Target, a DUF2478 domain-containing protein from Magnetospirillum: MPAPSPAIAAVVYAPGQPVEALLRDFAAELAAAGVRLGGLLQRTVPGPDHCKCRMEVVELDSGRHLSISQDLGSGSSSCSLDPSALAEASGAVRRAVEARVELVMVNKYGKAEQSGGGLAAEMLQAMSEGVPLLTTVPAALVDDWRAFTGDAGALLAPEAAALRAWWQSGVG

Starting nanobody: QVQLQESGGGLVQAGGSLRLSCAASGSISSDYVSTWYRQAPGKQREWVATMLKRGPLLYASSVEGRFTLSRDNAKNTVYLQMNSLKPEDTAVYYCNLANPRDSYWGQGTQVTVSS

The two are predicted to dock like this:
């Protein structure tokens, strides 16, 4: 008999819906309960004068903050992702999977992951190695996420109760 | 270019019902995700419900079982049926339609539920 599919979940969010605090608070709740966590959570913080925001990630195993966006100047419509910080973020996720933490959290499945970049390979590693994975997905990319996972796992409402229910169903 | 118009708000007694409409002007595909938000005075905007292109309807726990999403593609309109209304449902309700490239917002419609 093949093993059950790994526990995979994505919190679905719509435009203008903040989910960063939801995942941060959930991670804190699980850590306080002694759950071994790994991976990354994203923060969007006010950026310098030239960039409306910056993206940081927090490594869950170390608490270390990494800036993953670059300021392109005041004439730019966006900040770009810092390739070296992305490589460090990739390493952090891979280490968590290899350490077989109880849950890997990854900030999002977004357009970069839809295109096969970003942290897509690390998410696939977690799934293939049977390490539970929690991420977020924009509602407009849910069909791509389902294709990416072979329609495995759960789609969660962006509320703490949904995350708790999902985790409790798998812990028992 | 798409513009959205919410309608159907108003004053209703607790326990009553309203149906909100979000009508899109212009030509849009059925390839969009529909989301309702609400905002009460002095509070942050709160997610209410999402209709994915395919897949489950998602509802906030505060409205699940009372509110129902539906869509009429021929009219380019999404509906939010709100039953068993409570005073805490009082808010301006906003509709959002989005695909991977574009996101459109309406101006909002007021819902007031008296006790």
């Amino acid at each position: 008999m093949p093993a059950p599919s790994p526990a995979i979940a994505a919190v679905v969010y719509a435009p203008g819906q903040p989910v960063e605090a939801l995942l941060r608070d959930f991670a804190a709740e699980l850590a306080a309960a002694g759950v071994r966590l790994g991976g990354l959570l994203q923060r969007t913080v006010p950026g310098p004068d030239h960039c409306k925001c910056r993206m940081e990630v927090v490594e869950l195993d170390s608490g270390r903050h990494l800036s993953i966006s670059q300021d392109l100047g005041s004439g730019s419509s966006s900040c770009s992702l810092d390739p070296s910080a992305l490589a460090e973020a990739s390493g952090a996720v891979r280490r968590a999977v290899e350490a077989r933490v109880e849950l890997v959290m990854v900030n999002k499945y977004g357009k970069a992951e839809q295109s096969g970049g970003g942290l897509a390979a690390e998410m696939l590693q977690a799934m293939s190695e049977g390490v539970p994975l929690l991420t977020t997905v924009p509602a407009a990319l849910v069909d791509d996420w389902r294709a990416f996972t072979g329609d495995a796992g759960a789609l969660l409402a962006p509320e703490a109760a949904a995350l708790r229910a999902w985790w409790q169903s798998g812990v028992g | 270019q798409v513009q959205l118009q919410e309608s159907g708000g108003g004053l209703v007694q607790a326990g009553g019902s309203l149906r909100l409409s979000c009508a899109a002007s212009g030509s849009i595909s059925s390839d969009y995700v529909s989301t309702w938000y609400r905002q009460a005075p002095g509070k942050q905007r709160e997610w209410v419900a999402t209709m994915l292109k395919r897949g489950p309807l998602l509802y906030a726990s505060s409205v699940e079982g009372r509110f129902t999403l539906s869509r009429d593609n021929a009219k380019n309109t999404v509906y939010l049926q709100m039953n068993s209304l409570k005073p805490e449902d009082t808010a301006v309700y906003y509709c959002n339609l989005a695909n991977p490239r574009d996101s459109y917002w309406g101006q909002g419609t007021q819902v007031t539920v008296s006790s």

The site ran from a strand and loop at target Val12 to Gln17, across Lys111 and the loop and helix from Ala139 to Arg146, to Leu155 through Glu159. Nanobody framework residues Tyr37 and Trp47 lay against the Ala14–Gln17 and Ala157–Glu159 loops. CDR1 touched Ala14 and Ala139, CDR2 spanned Val12, Leu155 and the helix, and CDR3 covered Pro15 and reached Lys111.

Numbering is sequential along each chain, not an antibody scheme, and all changes were in the nanobody. The structures are models, and every binding outcome is a prediction from them, not a measurement.

## Variant 1: L52I/P56Y/L58T

Of the two, the starting design and the L52I/P56Y/L58T variant, the better predicted binder was the starting design, by far. In CDR2, Leu52 had rested on target Ala139 and Val142, Pro56 on Leu155, and Leu58 on Val12. The variant could not be placed reliably, so its contacts are unknown. Reshaping this much of a nonpolar surface at once may have spoiled the fit.

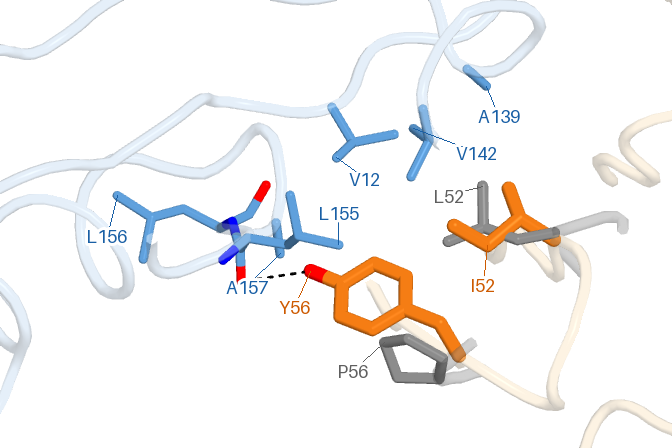
L52I and P56Y near target Val12, Ala139, Val142 and Leu155, with old side chains gray, new ones orange and target residues blue. Here and below, any dashes link polar atoms that lie close in one sampled model; only those that persist from model to model count as bonds in the text.

## Variant 2: K53P/P56Q

The prediction for K53P/P56Q was a setback. Gln56 traded the proline's contact with target Leu155 for a hydrogen bond to Arg146, while position 53 only grazed the target as either residue. Nanobody Arg54 now sat near the like-charged Arg146, and the hydrogen bonds from Tyr37 to the target's Ala14 backbone and from Pro100 to Lys111 disappeared. Those costs may have outweighed the new bond.

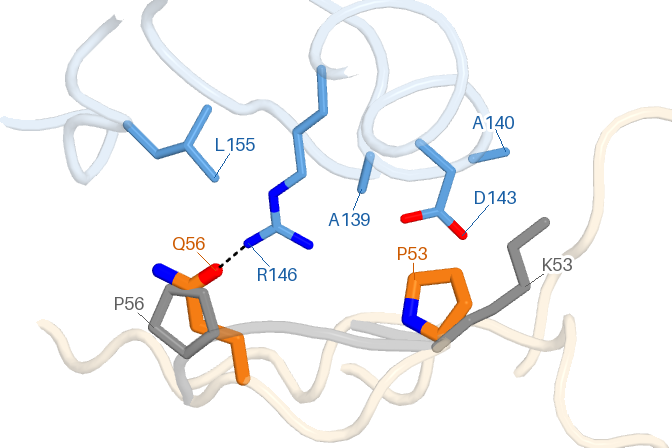
K53P and P56Q with target Ala139, Asp143, Arg146 and Leu155.

## Variant 3: V33A/N99T

According to the prediction, the V33A/N99T variant bound better than the starting design, and it became the working design. Ala33 in CDR1 kept the valine's contact with target Ala139, and Thr99 in CDR3 brushed Ala140 as the asparagine had. A smaller residue at 33 might seat more easily, but the contacts did not explain the gain or assign it to either change.

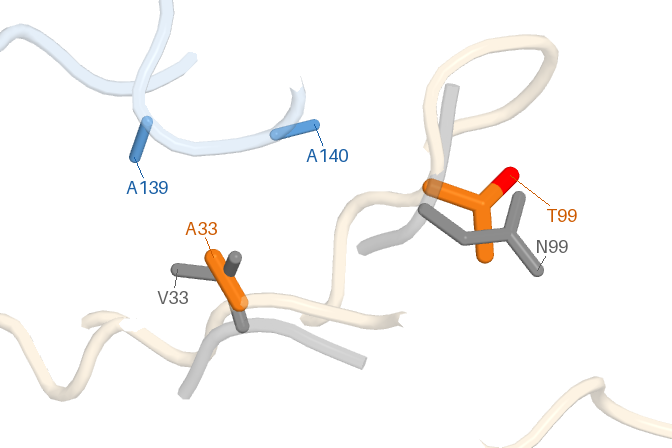
V33A and N99T beside target Ala139 and Ala140.

## Variant 4: A33S/L58F

Against the working design, A33S/L58F likely tied on binding, and it was not kept. Ser33 still met target Ala139. Phe58 extended the leucine's contact with Val12 to Leu155, Leu156 and Ala157, but nanobody Trp47 lost Ala157 and Pro56 lost Leu155. The ring seemed largely to take over surface that its neighbors had already covered.

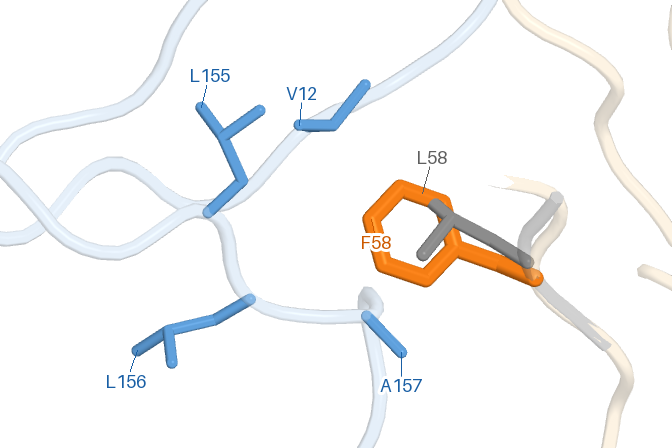
L58F against target Val12, Leu155, Leu156 and Ala157.

## Variant 5: D31S/P56E

The D31S/P56E variant's predicted affinity decreased. Glu56 left target Leu155 and formed a salt bridge with Arg146, a chemically reasonable pairing. Position 31 in CDR1 had no persistent target contact before or after, and nanobody Trp105 came away from Pro15. Removing Asp31 might have affected loop shape or overall charge, but the contacts gave no clear cause.

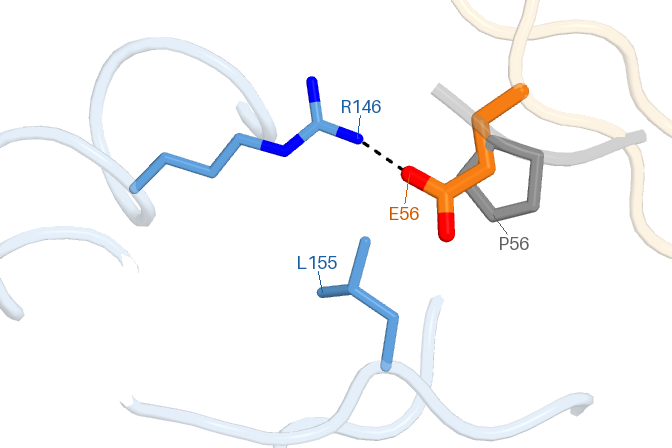
P56E with target Arg146 and Leu155.

## Variant 6: P56E/S103E

Between the working design and the P56E/S103E variant, the better predicted binder was the variant, and both changes were carried forward. Glu56 again exchanged target Leu155 for a salt bridge with Arg146, and nanobody Arg54 settled against Asp143. In CDR3, Glu103 lay on Pro15 as the serine had.

The same bridge had appeared in variant 5, so it did not guarantee a gain. The accompanying change evidently mattered: losing Asp31 may have hurt, adding Glu103 may have helped, or both.

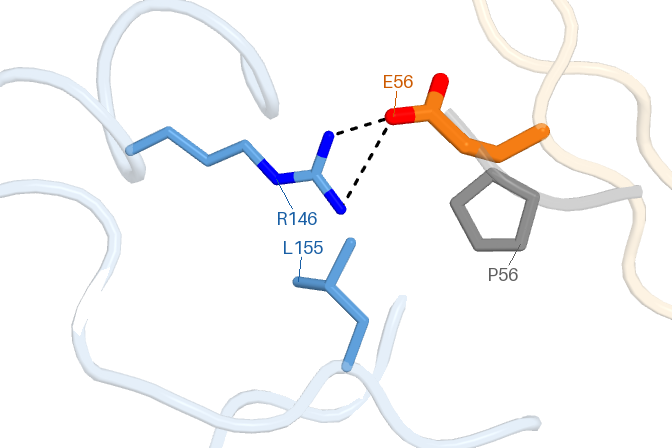
P56E, from this variant, beside target Arg146 and Leu155.

## Variant 7: T35L/P100Y

T35L/P100Y came out as a large predicted setback. Leu35 in CDR1 kept the threonine's contact with target Ala14. Tyr100 in CDR3 leaned on Lys111 and Leu141 but lacked the backbone hydrogen bond that Pro100 had made to Lys111. Nanobody Asn96 and Ala98 both left Pro15, and Tyr37 lost its bond to the Ala14 backbone. The added bulk, or the loss of proline's rigidity, probably disturbed the fit around that target loop.

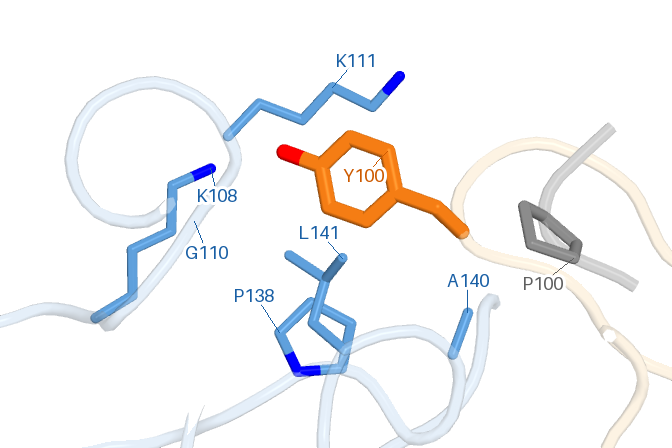
P100Y near target Lys111, Ala140 and Leu141, with the old binder laid onto the new pose.

## Variant 8: R54Q/A98L/T99L

The R54Q/A98L/T99L variant was predicted to bind far worse than the working design. Arg54 had made a salt bridge with target Asp143, Ala98 had sat on Pro15, and Thr99 had skimmed Ala140. No trustworthy pose emerged. Glutamine cannot supply the arginine's charge, and the leucines may have crowded CDR3, but these effects could not be separated.

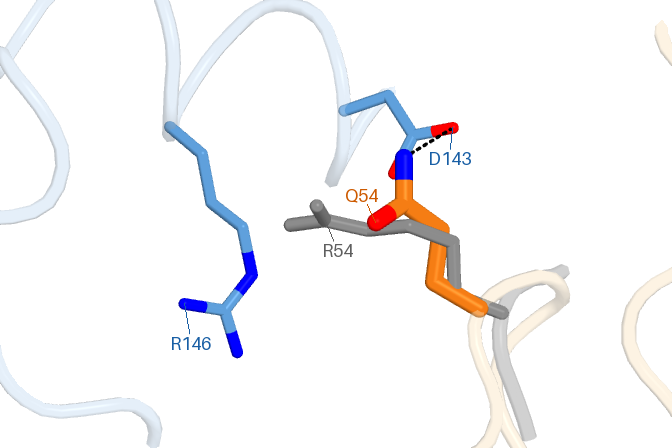
R54Q with target Asp143 and Arg146.

## Variant 9: A33S/L52Y

Against the working design, A33S/L52Y likely lost heavily on binding. Both original residues had touched target Ala139, with Leu52 also reaching Val142, and the variant's placement was too uncertain to read. Ser33 had appeared in variant 4 without a net cost, so suspicion fell on Tyr52, perhaps too large or polar for this small hydrophobic patch.

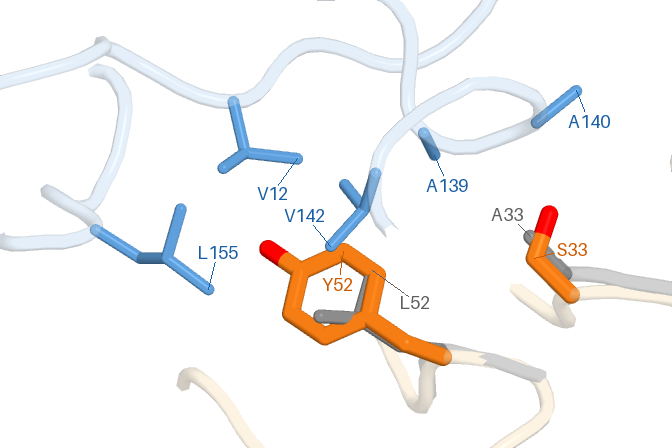
L52Y and A33S near target Val12, Ala139, Val142 and Leu155.

## Variant 10: R54S/P100L

With R54S/P100L, modeled affinity fell. Ser54 made no lasting target contact, giving up the salt bridge to Asp143. Leu100 still touched Leu141, but the backbone hydrogen bond to Lys111 was gone. Either loss could have contributed, and relief from having nanobody Arg54 near target Arg146 apparently did not compensate.

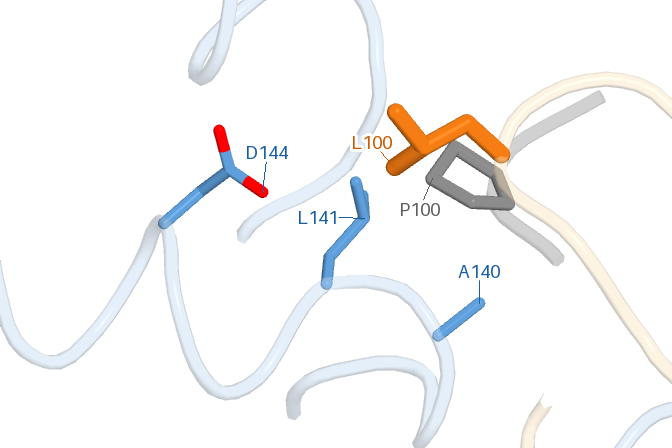
P100L beside target Ala140, Leu141 and Asp144.

## Variant 11: E56L/L58Y

Of the working design and the E56L/L58Y variant, the prediction strongly favored the working design. Glu56 had paired with target Arg146, and Leu58 had lain against Val12 and Ala157. The variant had no dependable pose. Leucine cannot form the salt bridge, and although variant 4 had accommodated a ring at 58, tyrosine's hydroxyl may have been awkward on that nonpolar surface.

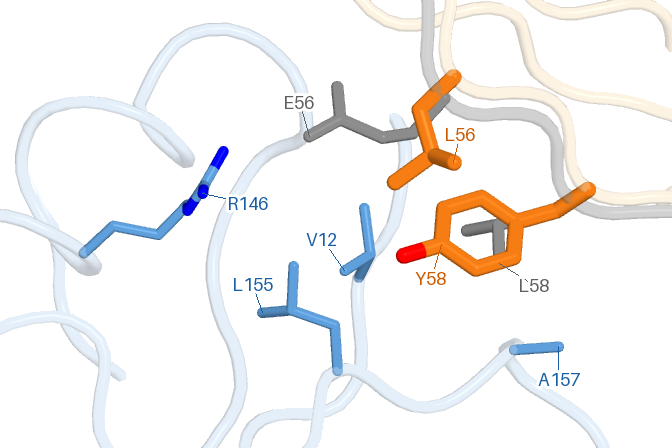
L58Y and E56L near target Val12, Arg146, Leu155 and Ala157.

## Variant 12: T35N/L52F/Y59F

For T35N/L52F/Y59F, the predicted result was a severe setback. Asn35 stayed on target Ala14, and position 59 in CDR2 remained marginal, shifting from Glu159 to Ala157. Phe52 kept Ala139 and Val142 and added Val12 and Leu155, while nanobody Trp47 lost Glu159. The contacts hardly accounted for so large a drop. Together with variant 9, however, it suggested that a ring fitted poorly at 52, even when it touched more of the target.

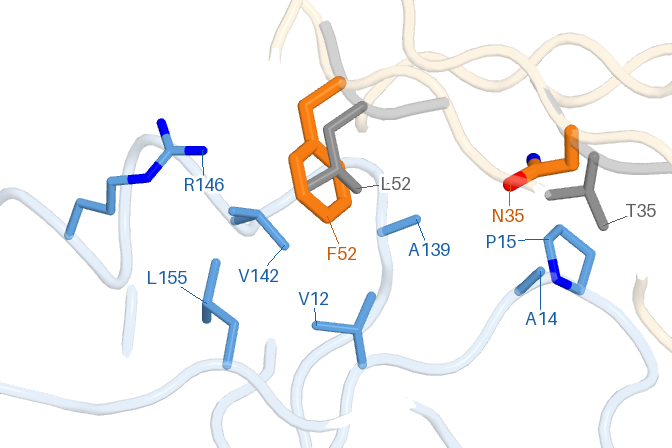
L52F and T35N with target Val12, Ala14, Ala139, Val142 and Leu155.

## Variant 13: T50V/R54N

By the prediction, the T50V/R54N variant bound much worse than the working design. Thr50 in CDR2 had only brushed target Ala14 and Ala139, and Val50 brushed just Ala139. Asn54 lost the salt bridge with Asp143 and merely grazed Arg146. At target Pro15, both the backbone hydrogen bond from Tyr37 and the contact from Asn96 disappeared. Every replacement of Arg54 had now accompanied a decline, consistent with a need for its charge and reach, though none was tested alone.

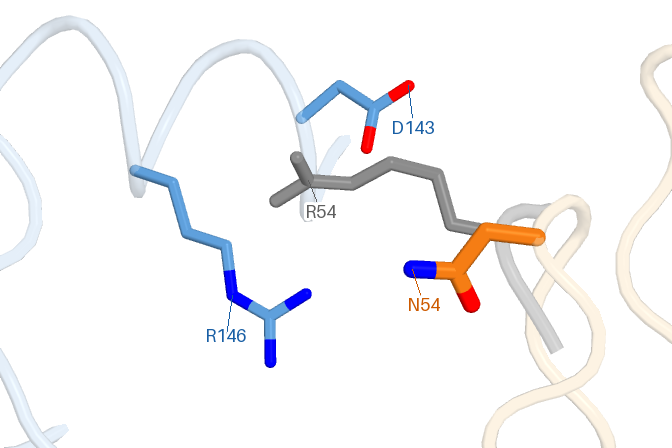
R54N beside target Asp143 and Arg146.

## Variant 14: L57T/R101D/E103D

Against the working design, L57T/R101D/E103D likely won on binding, and all three changes were kept. Arg101 in CDR3 had hovered by target Lys111, positive beside positive, whereas Asp101 formed a salt bridge with it. Asp103 retained the contact with Pro15, nanobody Pro100 gained Ala140, and position 57 in CDR2 stayed clear of the target. The charge reversal was the most plausible source of the gain, although it was not isolated.

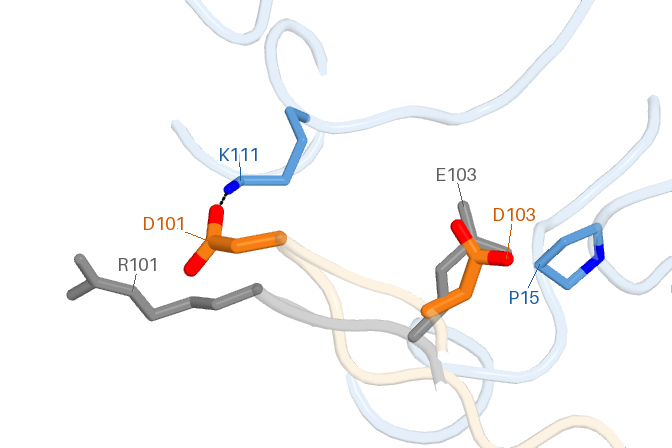
E103D and R101D with target Pro15 and Lys111.

## Variant 15: T35R/E56M/P100V

The T35R/E56M/P100V variant's computed affinity dropped sharply. Thr35 had sat against target Ala14, Glu56 had bridged to Arg146, and Pro100 had rested on Ala140 and Leu141. The model could not settle on a pose. A long charged residue at a close contact, a missing acid and a less constrained CDR3 were all possible causes.

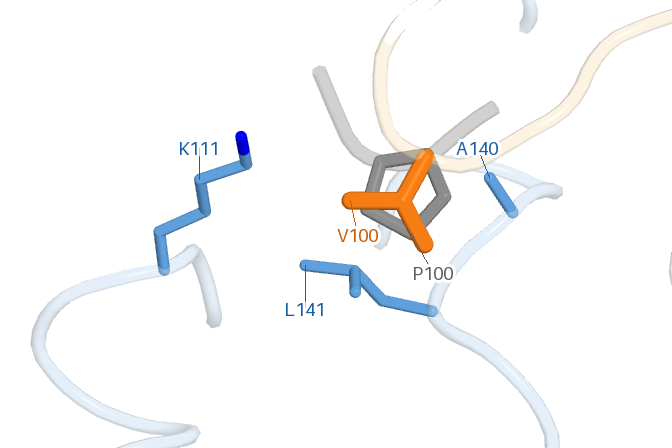
P100V near target Lys111, Ala140 and Leu141.

## Variant 16: L58G/N96D/D103K

Between the working design and L58G/N96D/D103K, the working design was by far the better predicted binder. Leu58 had covered target Val12, while Asn96 and Asp103 had both touched Pro15. Again no reliable placement was found. Glycine removed a hydrophobic side chain, and the other changes altered the charges around a proline that offers no charged partner, so any of them might have hurt.

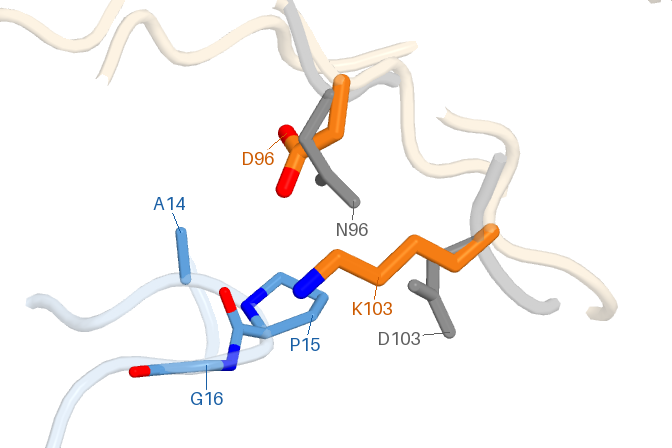
D103K and N96D near target Ala14, Pro15 and Gly16, with the variant laid onto the earlier design's pose.

## The design and its target

The best design was variant 14, which carried V33A/P56E/L57T/N99T/R101D/S103D relative to the start. It was predicted to bind far better than the starting nanobody, with a confidently modeled interface.

Final sequence: QVQLQESGGGLVQAGGSLRLSCAASGSISSDYASTWYRQAPGKQREWVATMLKRGETLYASSVEGRFTLSRDNAKNTVYLQMNSLKPEDTAVYYCNLATPDDDYWGQGTQVTVSS

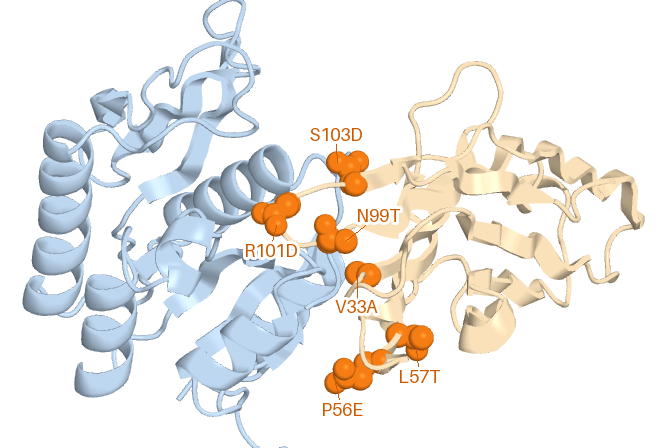
The whole final complex, with the target pale blue, the nanobody pale orange and the side chains that differ from the start as orange spheres.

The predictions favored charges matched to the target's own: Lys53 and Arg54 against target Asp143, Glu56 against Arg146, and Asp101 against Lys111. Between these, they favored modest side chains on the target's small nonpolar residues. Ala33 and Leu52 served Ala139 and Val142, Thr35 met Ala14, Leu58 covered Val12, and Pro100 lay on Ala140 and Leu141. Asn96, Ala98 and Asp103 gathered around target Pro15. The framework aromatics were never varied, but Tyr37 bonded to the backbone of Ala14 and Pro15, and Trp47 lay across Gln17 and Ala157 to Glu159.

Since changes always came in groups, the cautions are inferences. The predictions argued against rings at 52, larger residues at 35, replacing Pro100, removing the charge at 54 or 56, and loosening the hold on the Ala14–Pro15 loop. They favored a close fit with complementary charges over simply covering more of the target.